Designing an antibody Fv against a Cystobacterineae thioredoxin

A tryptophan sits just ahead of the two active-site cysteines of this thioredoxin from Cystobacterineae, offering a broad aromatic face to a binder. The binder here is an antibody Fv, numbered sequentially along each chain. All structures and outcomes below are computed predictions, and none has been measured at the bench.

Target sequence: MAGDVIELGDAEFQREVLESNEPVLVDFTATWCPPCRVLAPVIDSLAAEYKGRMKMAKLNVDDHPRTPEQYGIRAMPTLLFFKGGKVVKQVVGAVPRAKLEEAVRQVL

Starting design: VH: QVQLVESGGGVVQPGRSLRLSCAASGFSISDGYMHWVRQAPGKGLEWVAVMSGSKGRTDYVDSVKGRFTISRDNSKNTLYLQMNRLRAEDTAVYYCARIPRYYFIFPGGGPGAPKAVWGQGTTVTVSS VL: DIQMTQSPSSLSASVGDRVTITCRASQGIRDRLGWYQQKPGKAPKRLIYAASILDSGVPSRFSGSGSGTEFTLTISSVQPEDFVTYYCLQYLSSRVTFGGGTKVEIK

In silico complex, binder last:
């Protein structure tokens, strides 16, 4: 596991995301996903930088299909930002770090 | 080049077993969703089973539950369908298929999908 | 399971005709709908994914539309090679399901 990014499954999602006291970024990813590989080091870096201010997590859609079905995930990667148990922002695709960090700041 | 090749079909009596194989090339069968789909003579397509993800999650159409088992051997990049207690209604061409559920958004914004790949099928005939 | 109702089950057309095939899902499936073509004795081939996105190499006379529960495949000007069978497929669930198929026959 790459440092500060939490691995989630369908079973942990309620506790770790919806009941979290801090905002949560969830990276919906897959085992084989070239653009997800491009985004992963950016997420790792942001997780370290924003530790204690935003929880960053990933969920493998191939291993945990219920959550992505519930949230209508159709493209990889998809990032959902949760605050107070609700989705407040969505970023789709392997965007540049600057754009992703802007989204992080907007949610904080 | 992605390719799927099925084998193991044949003519068998009711109550017997067969194991179908599906050899994959050009991608890893443990990445994404691998399916068995069958087509009875003169009929439409019917989904049979799925295996997905690194943990190999499985699911089956109700009519084959308890009789059929989907499995894989990652070192051989091969998917299997073990078919036990075969019945006449199991007679069909059996296809192995990669059916992607998601598409990708690459840097630069364009969508790209993994290819949907089907083998040419292997025929199973269950008759007395 | 999500049932897919495809209509018509068959239709007749002349070369150059506009052909429309529909699928209805028993519940909302967003855009998780594919269209497949199957020639006799061959495996199905995907034409369209995400309800409306053409697969690579598919002629532009094919188009798809719809979302939610209602979906349409259109062939704007049917060609001789298009007189084959078409299936819709929902893949919102890992338990994928097909429509009953539409055979397009030459008049």

At the start, heavy-chain CDR-H3 lies across the target's W32 to P35 and pairs backbone to backbone with its R74 and M76. CDR-H1 and CDR-H2 meet the target's V61 to D63, while light-chain CDR-L1 reaches its R74. Each trial is made on the working design, the best so far, and compared with it.

Trial 1, heavy-chain I105F/P107L in CDR-H3, is expected to reduce affinity. F105 keeps the backbone hydrogen bond to target M76 but shifts from target G93 to V92. L107 extends the proline's contact with target A94 to V95 and P96. The wider hydrophobic contact brings no benefit, perhaps because the larger groups fit poorly or the loop misses proline's rigidity. Both are dropped.

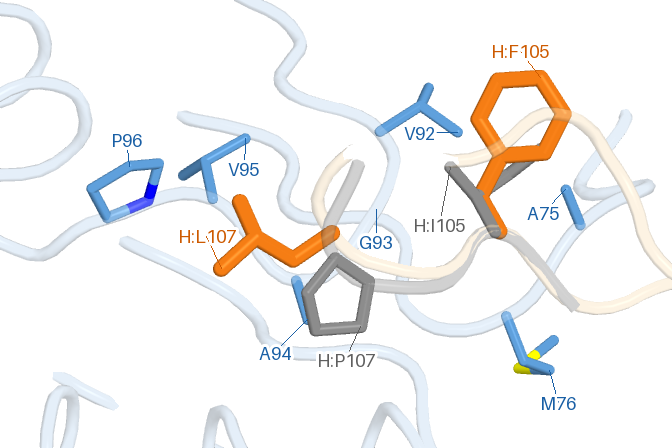
Heavy-chain I105F/P107L near target M76 and V92 to P96, with old side chains gray, new ones orange and target residues blue. Here and below, any dashes link polar atoms that lie close in one sampled model; some don't hold up in repeat predictions, and the text doesn't count them.

Trial 2, heavy-chain Y33W/I105R, is less likely to bind, by the model. Y33 in CDR-H1 had hydrogen-bonded to the backbone of target V61 and rested against D62, while I105 lay against target G93. The variant cannot be placed reliably, so its contacts are unknown and neither substitution can be singled out. The working design stands.

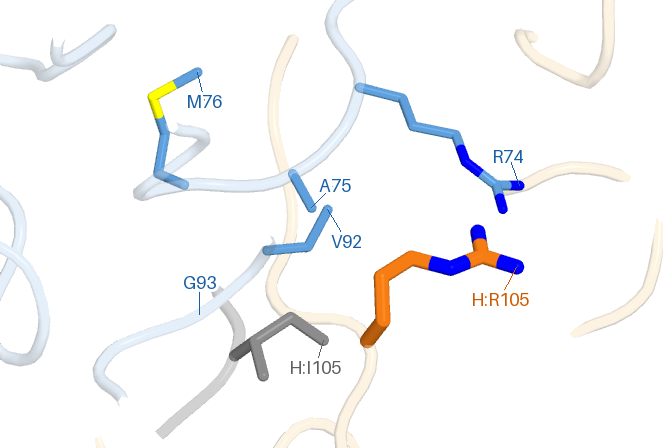
Heavy-chain I105R, laid onto the earlier pose, near target M76, V92 and G93.

In trial 3, heavy-chain Y103N is predicted to destabilize the complex greatly, and is discarded. This CDR-H3 tyrosine lies against target R74 and A75 while its backbone bonds to R74 and M76. With asparagine, no dependable pose emerges. Asparagine has the same backbone groups, so the likely inference is that the ring helps hold the paired segment in place.

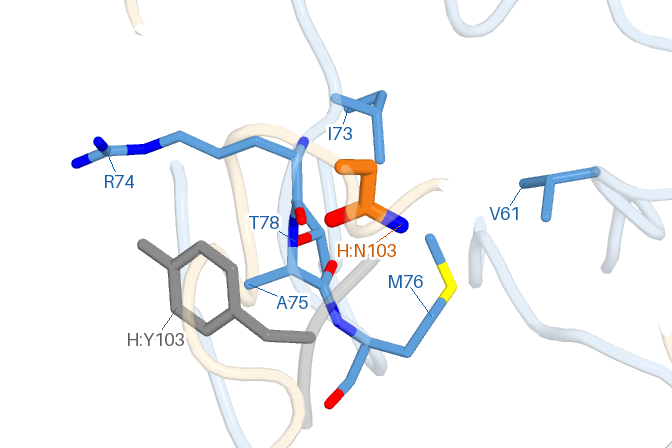
Heavy-chain Y103N, laid onto the earlier pose, beside target R74, A75 and M76.

Trial 4, heavy-chain R57K in CDR-H2, is expected to enhance affinity. Arginine lay against target D63 and P65, whereas lysine only grazes D63, and heavy-chain Y33 gains a hydrogen bond to the backbone of target D62. The slimmer side chain may let neighboring loops settle while keeping a positive charge near the aspartates. K57 joins the working design.

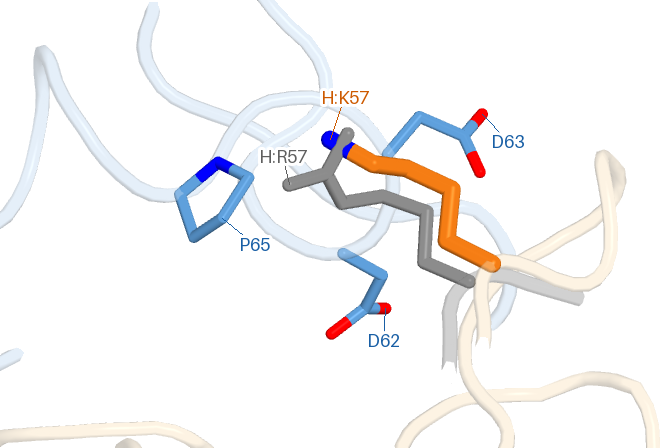
Heavy-chain R57K near target D62, D63 and P65.

Trial 5 pairs heavy-chain I105Q with light-chain D31S and is computed to be unfavorable. Q105 keeps the backbone bond to target M76 and the contacts with V92 and G93, but loses A75. In CDR-L1, serine gives up the aspartate's salt bridge to target R74, and light-chain R32 no longer rests against that arginine. The lost charge pair is a plausible cause, though a polar glutamine on a nonpolar patch could also contribute. Neither is kept.

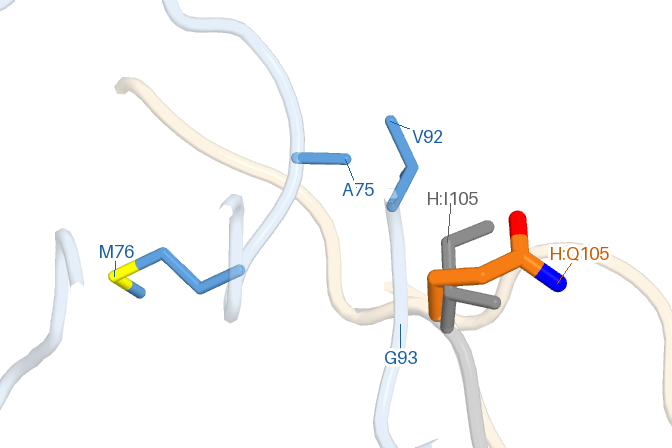
Heavy-chain I105Q beside target A75, M76, V92 and G93.

Trial 6, heavy-chain Y102F in CDR-H3, is predicted to destabilize the complex. Phenylalanine retains the tyrosine's contacts with target V61, I73, R74 and M76 and adds P68. The hydroxyl had no evident hydrogen bond to the target, so the contacts do not explain the result. Tyrosine stays.

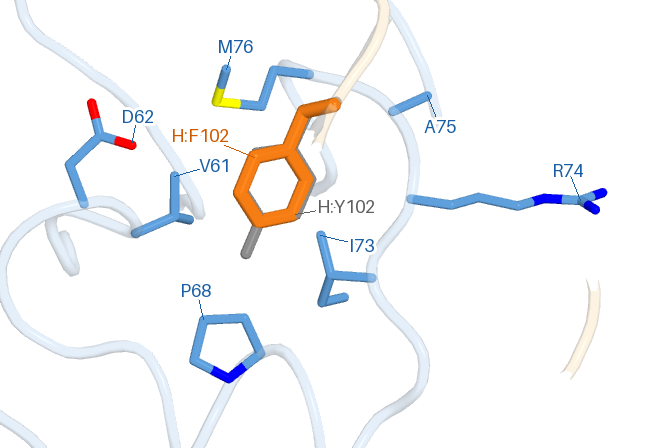
Heavy-chain Y102F among target V61, P68, I73, R74 and M76.

Trial 7, heavy-chain S52W/F104Y, is more likely to bind, by the model. In CDR-H2, serine had only brushed target D62, and tryptophan now hydrogen-bonds to its backbone. Y104 covers the same target residues as phenylalanine, W32 to P35 and M76. Nearby, heavy-chain Y102 gains contact with target W32, heavy-chain D31 trades W32 for a hydrogen bond to target T31, and heavy-chain Y33 lets go of D62. The benefit may come from either substitution or from this rearrangement, and both are carried forward.

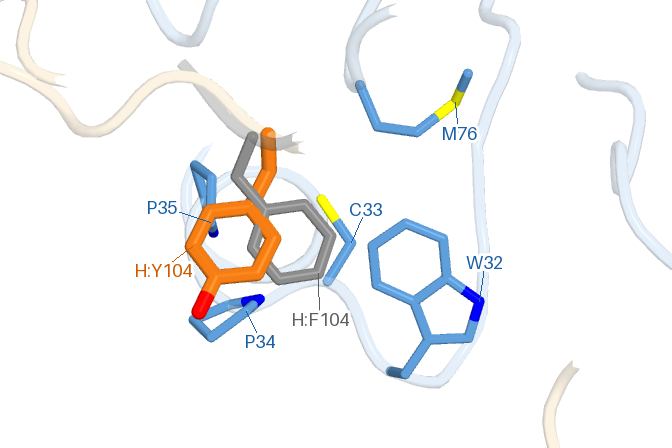
Heavy-chain F104Y against target W32, C33, P34, P35 and M76.

Trial 8, heavy-chain K57P/P114E, is expected to reduce affinity sharply. In the working design, K57 now hydrogen-bonds to the backbone of target D63, and proline there makes no lasting contact. In CDR-H3, E114 replaces proline's nonpolar contact with target W32 by a hydrogen bond, and light-chain R30 gains contact with target G72. Moving prolines into and out of loops may disturb their shapes, and the pair also makes the binder more negative near an acidic patch. Both are set aside.

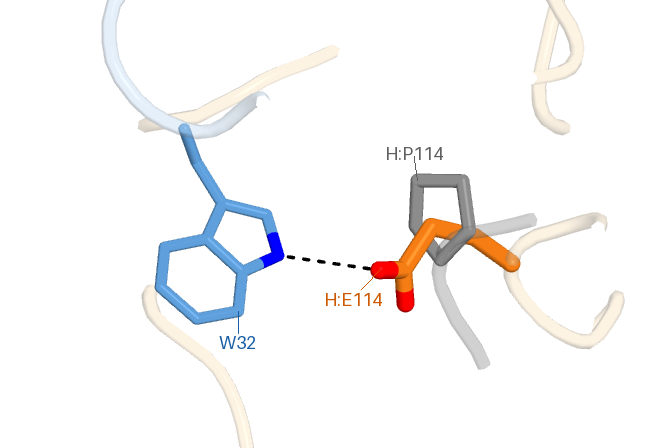
Heavy-chain P114E beside target W32.

In trial 9, heavy-chain R101L is computed to be strongly unfavorable. This CDR-H3 arginine lies against target E69 and forms a salt bridge with it, while leucine has no steady contact with the target. Other heavy-chain residues gain contacts with target W32, P35 and A94, but these do not compensate. The result suggests that E69 needs a positive partner, and R101 stays.

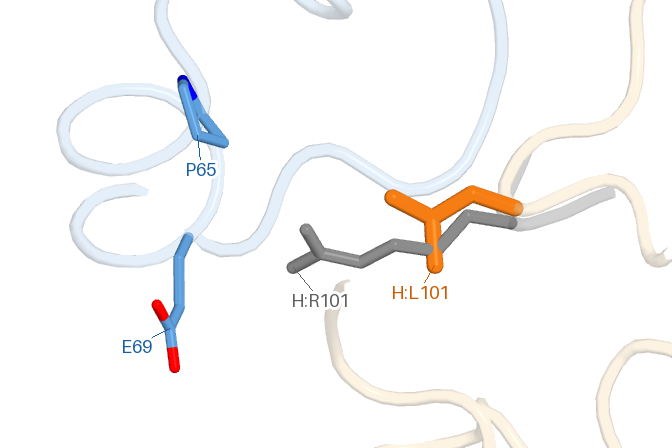
Heavy-chain R101L near target P65 and E69.

Trial 10, light-chain R30Y in CDR-L1, is much less likely to bind, by the model. Arginine only skimmed target E69 and G72, whereas tyrosine settles against G72. Light-chain L92 gains contact with target E69, and heavy-chain D31 loses its bond to target T31. Even with little direct contact, the arginine's charge may have helped near E69. The substitution is dropped.

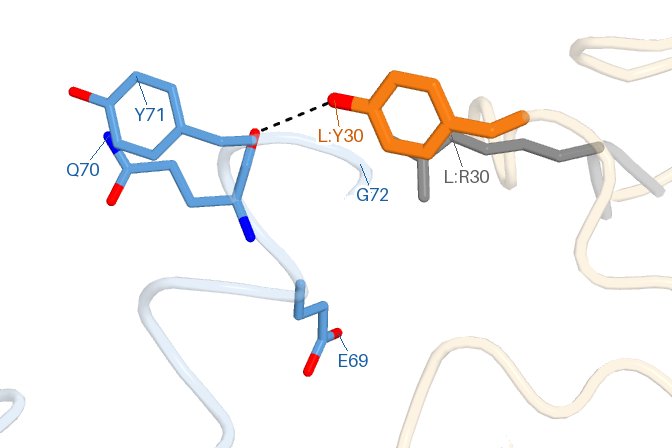
Light-chain R30Y near target E69, Q70, Y71 and G72.

Trial 11, heavy-chain S54I with light-chain S93Y, is predicted to destabilize the complex severely. S54 in CDR-H2 bonds to target D63 through both its backbone and its hydroxyl. Isoleucine loses both bonds and only grazes target T31 and D63. In CDR-L3, tyrosine turns serine's faint contact with target E69 into a firmer one. Depriving the aspartate of its partners seems the likelier cost, though the pairing prevents proof. Neither is kept.

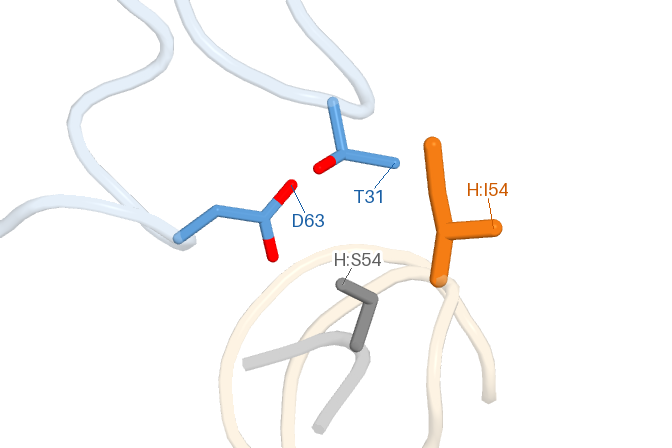
Heavy-chain S54I near target T31 and D63.

Trial 12, heavy-chain F106L with light-chain L92K, is computed to be favorable. In CDR-H3, phenylalanine had only a faint contact with target P35, and leucine has none that persists. In CDR-L3, lysine replaces an unengaged leucine and forms a salt bridge with target E69. Light-chain R30 and R32 also gain salt bridges to E69, while R32 stops resting against target R74. This positive cluster is a plausible source of the gain, but L92K is not tested alone. Both enter the working design.

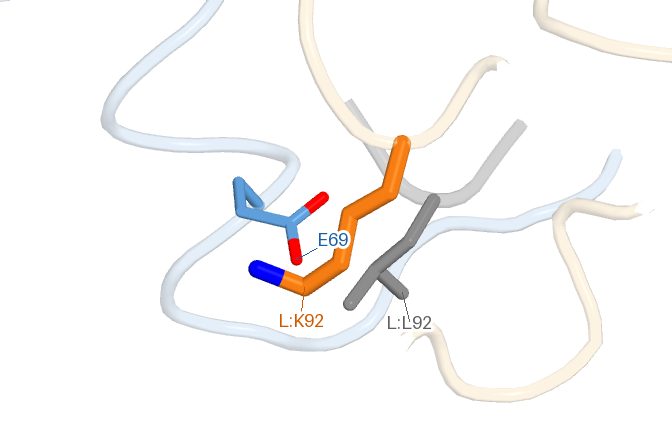
Light-chain L92K beside target E69.

Trial 13, light-chain R30Y/I53K, is expected to reduce affinity. R30 now holds target E69 by a salt bridge and a hydrogen bond to its backbone, and tyrosine gives up both for glancing contacts with target E69 and R74. Position 53 in CDR-L2 has no steady target contact with either side chain. Heavy-chain R101 regains a salt bridge to E69, apparently without making up the loss. This agrees with trial 10, and both substitutions are discarded.

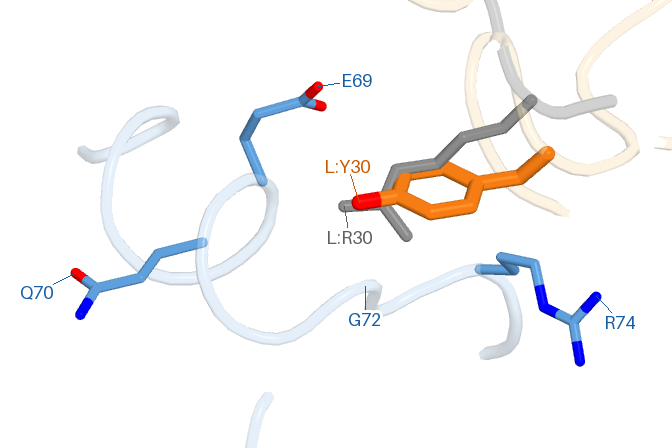
Light-chain R30Y near target E69, Q70, G72 and R74.

Trial 14, heavy-chain G32S/I105D, is computed to be highly unfavorable. In CDR-H1, serine loses glycine's slight contact with target D62. D105 touches target V92 but loses isoleucine's contacts with A75 and G93, along with the backbone bond to M76. Heavy-chain D31 regains contact with target W32. A carboxylate on this nonpolar patch probably disturbs the backbone pairing, although replacing a flexible glycine may also matter. Neither is adopted.

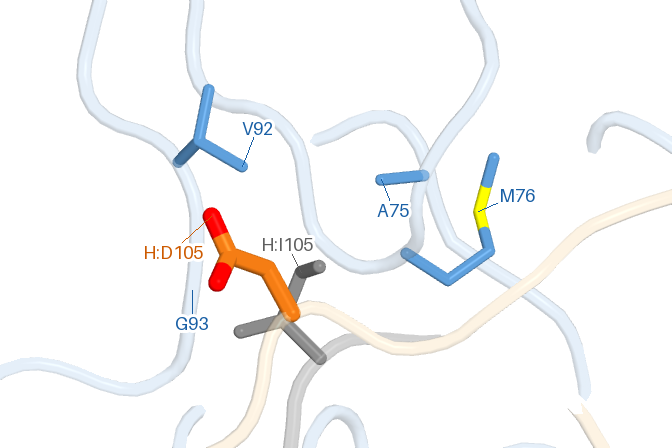
Heavy-chain I105D near target A75, M76, V92 and G93.

The best design overall is the one from trial 12, carrying heavy-chain S52W/R57K/F104Y/F106L and light-chain L92K. By the model, it is far more likely to bind than the starting design, and its interface is predicted with confidence.

Final design: VH: QVQLVESGGGVVQPGRSLRLSCAASGFSISDGYMHWVRQAPGKGLEWVAVMWGSKGKTDYVDSVKGRFTISRDNSKNTLYLQMNRLRAEDTAVYYCARIPRYYYILPGGGPGAPKAVWGQGTTVTVSS VL: DIQMTQSPSSLSASVGDRVTITCRASQGIRDRLGWYQQKPGKAPKRLIYAASILDSGVPSRFSGSGSGTEFTLTISSVQPEDFVTYYCLQYKSSRVTFGGGTKVEIK

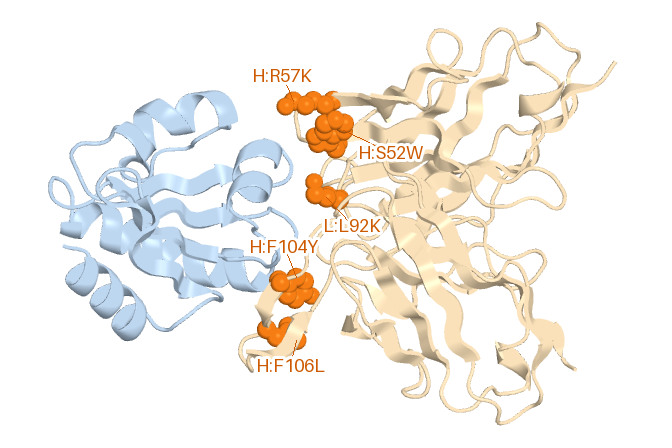
The final complex, with the target pale blue, the binder pale orange and side chains that differ from the start as orange spheres.

Against this target, the predictions favor a CDR-H3 that pairs its backbone with target R74 and M76 and presents tyrosines at heavy-chain 102, 103 and 104, covering the surface from target W32 and P35 to I73 and A75. Isoleucine suits heavy-chain 105: every variant replacing it fares worse, though each carries a second substitution. Around this core, they favor polar partners matched to the target's charges. Target E69 is best served by light-chain R30, R32 and K92 with heavy-chain R101 retained, target R74 by light-chain D31, and target D63 by a small hydrogen-bond donor at heavy-chain 54 and lysine at 57. The predictions argue against removing the ring at heavy-chain 103 or the hydroxyl at 102, placing charge at heavy-chain 105, and trading positive or hydrogen-bonding side chains near the target's acids for greasy bulk, even when that adds contacts.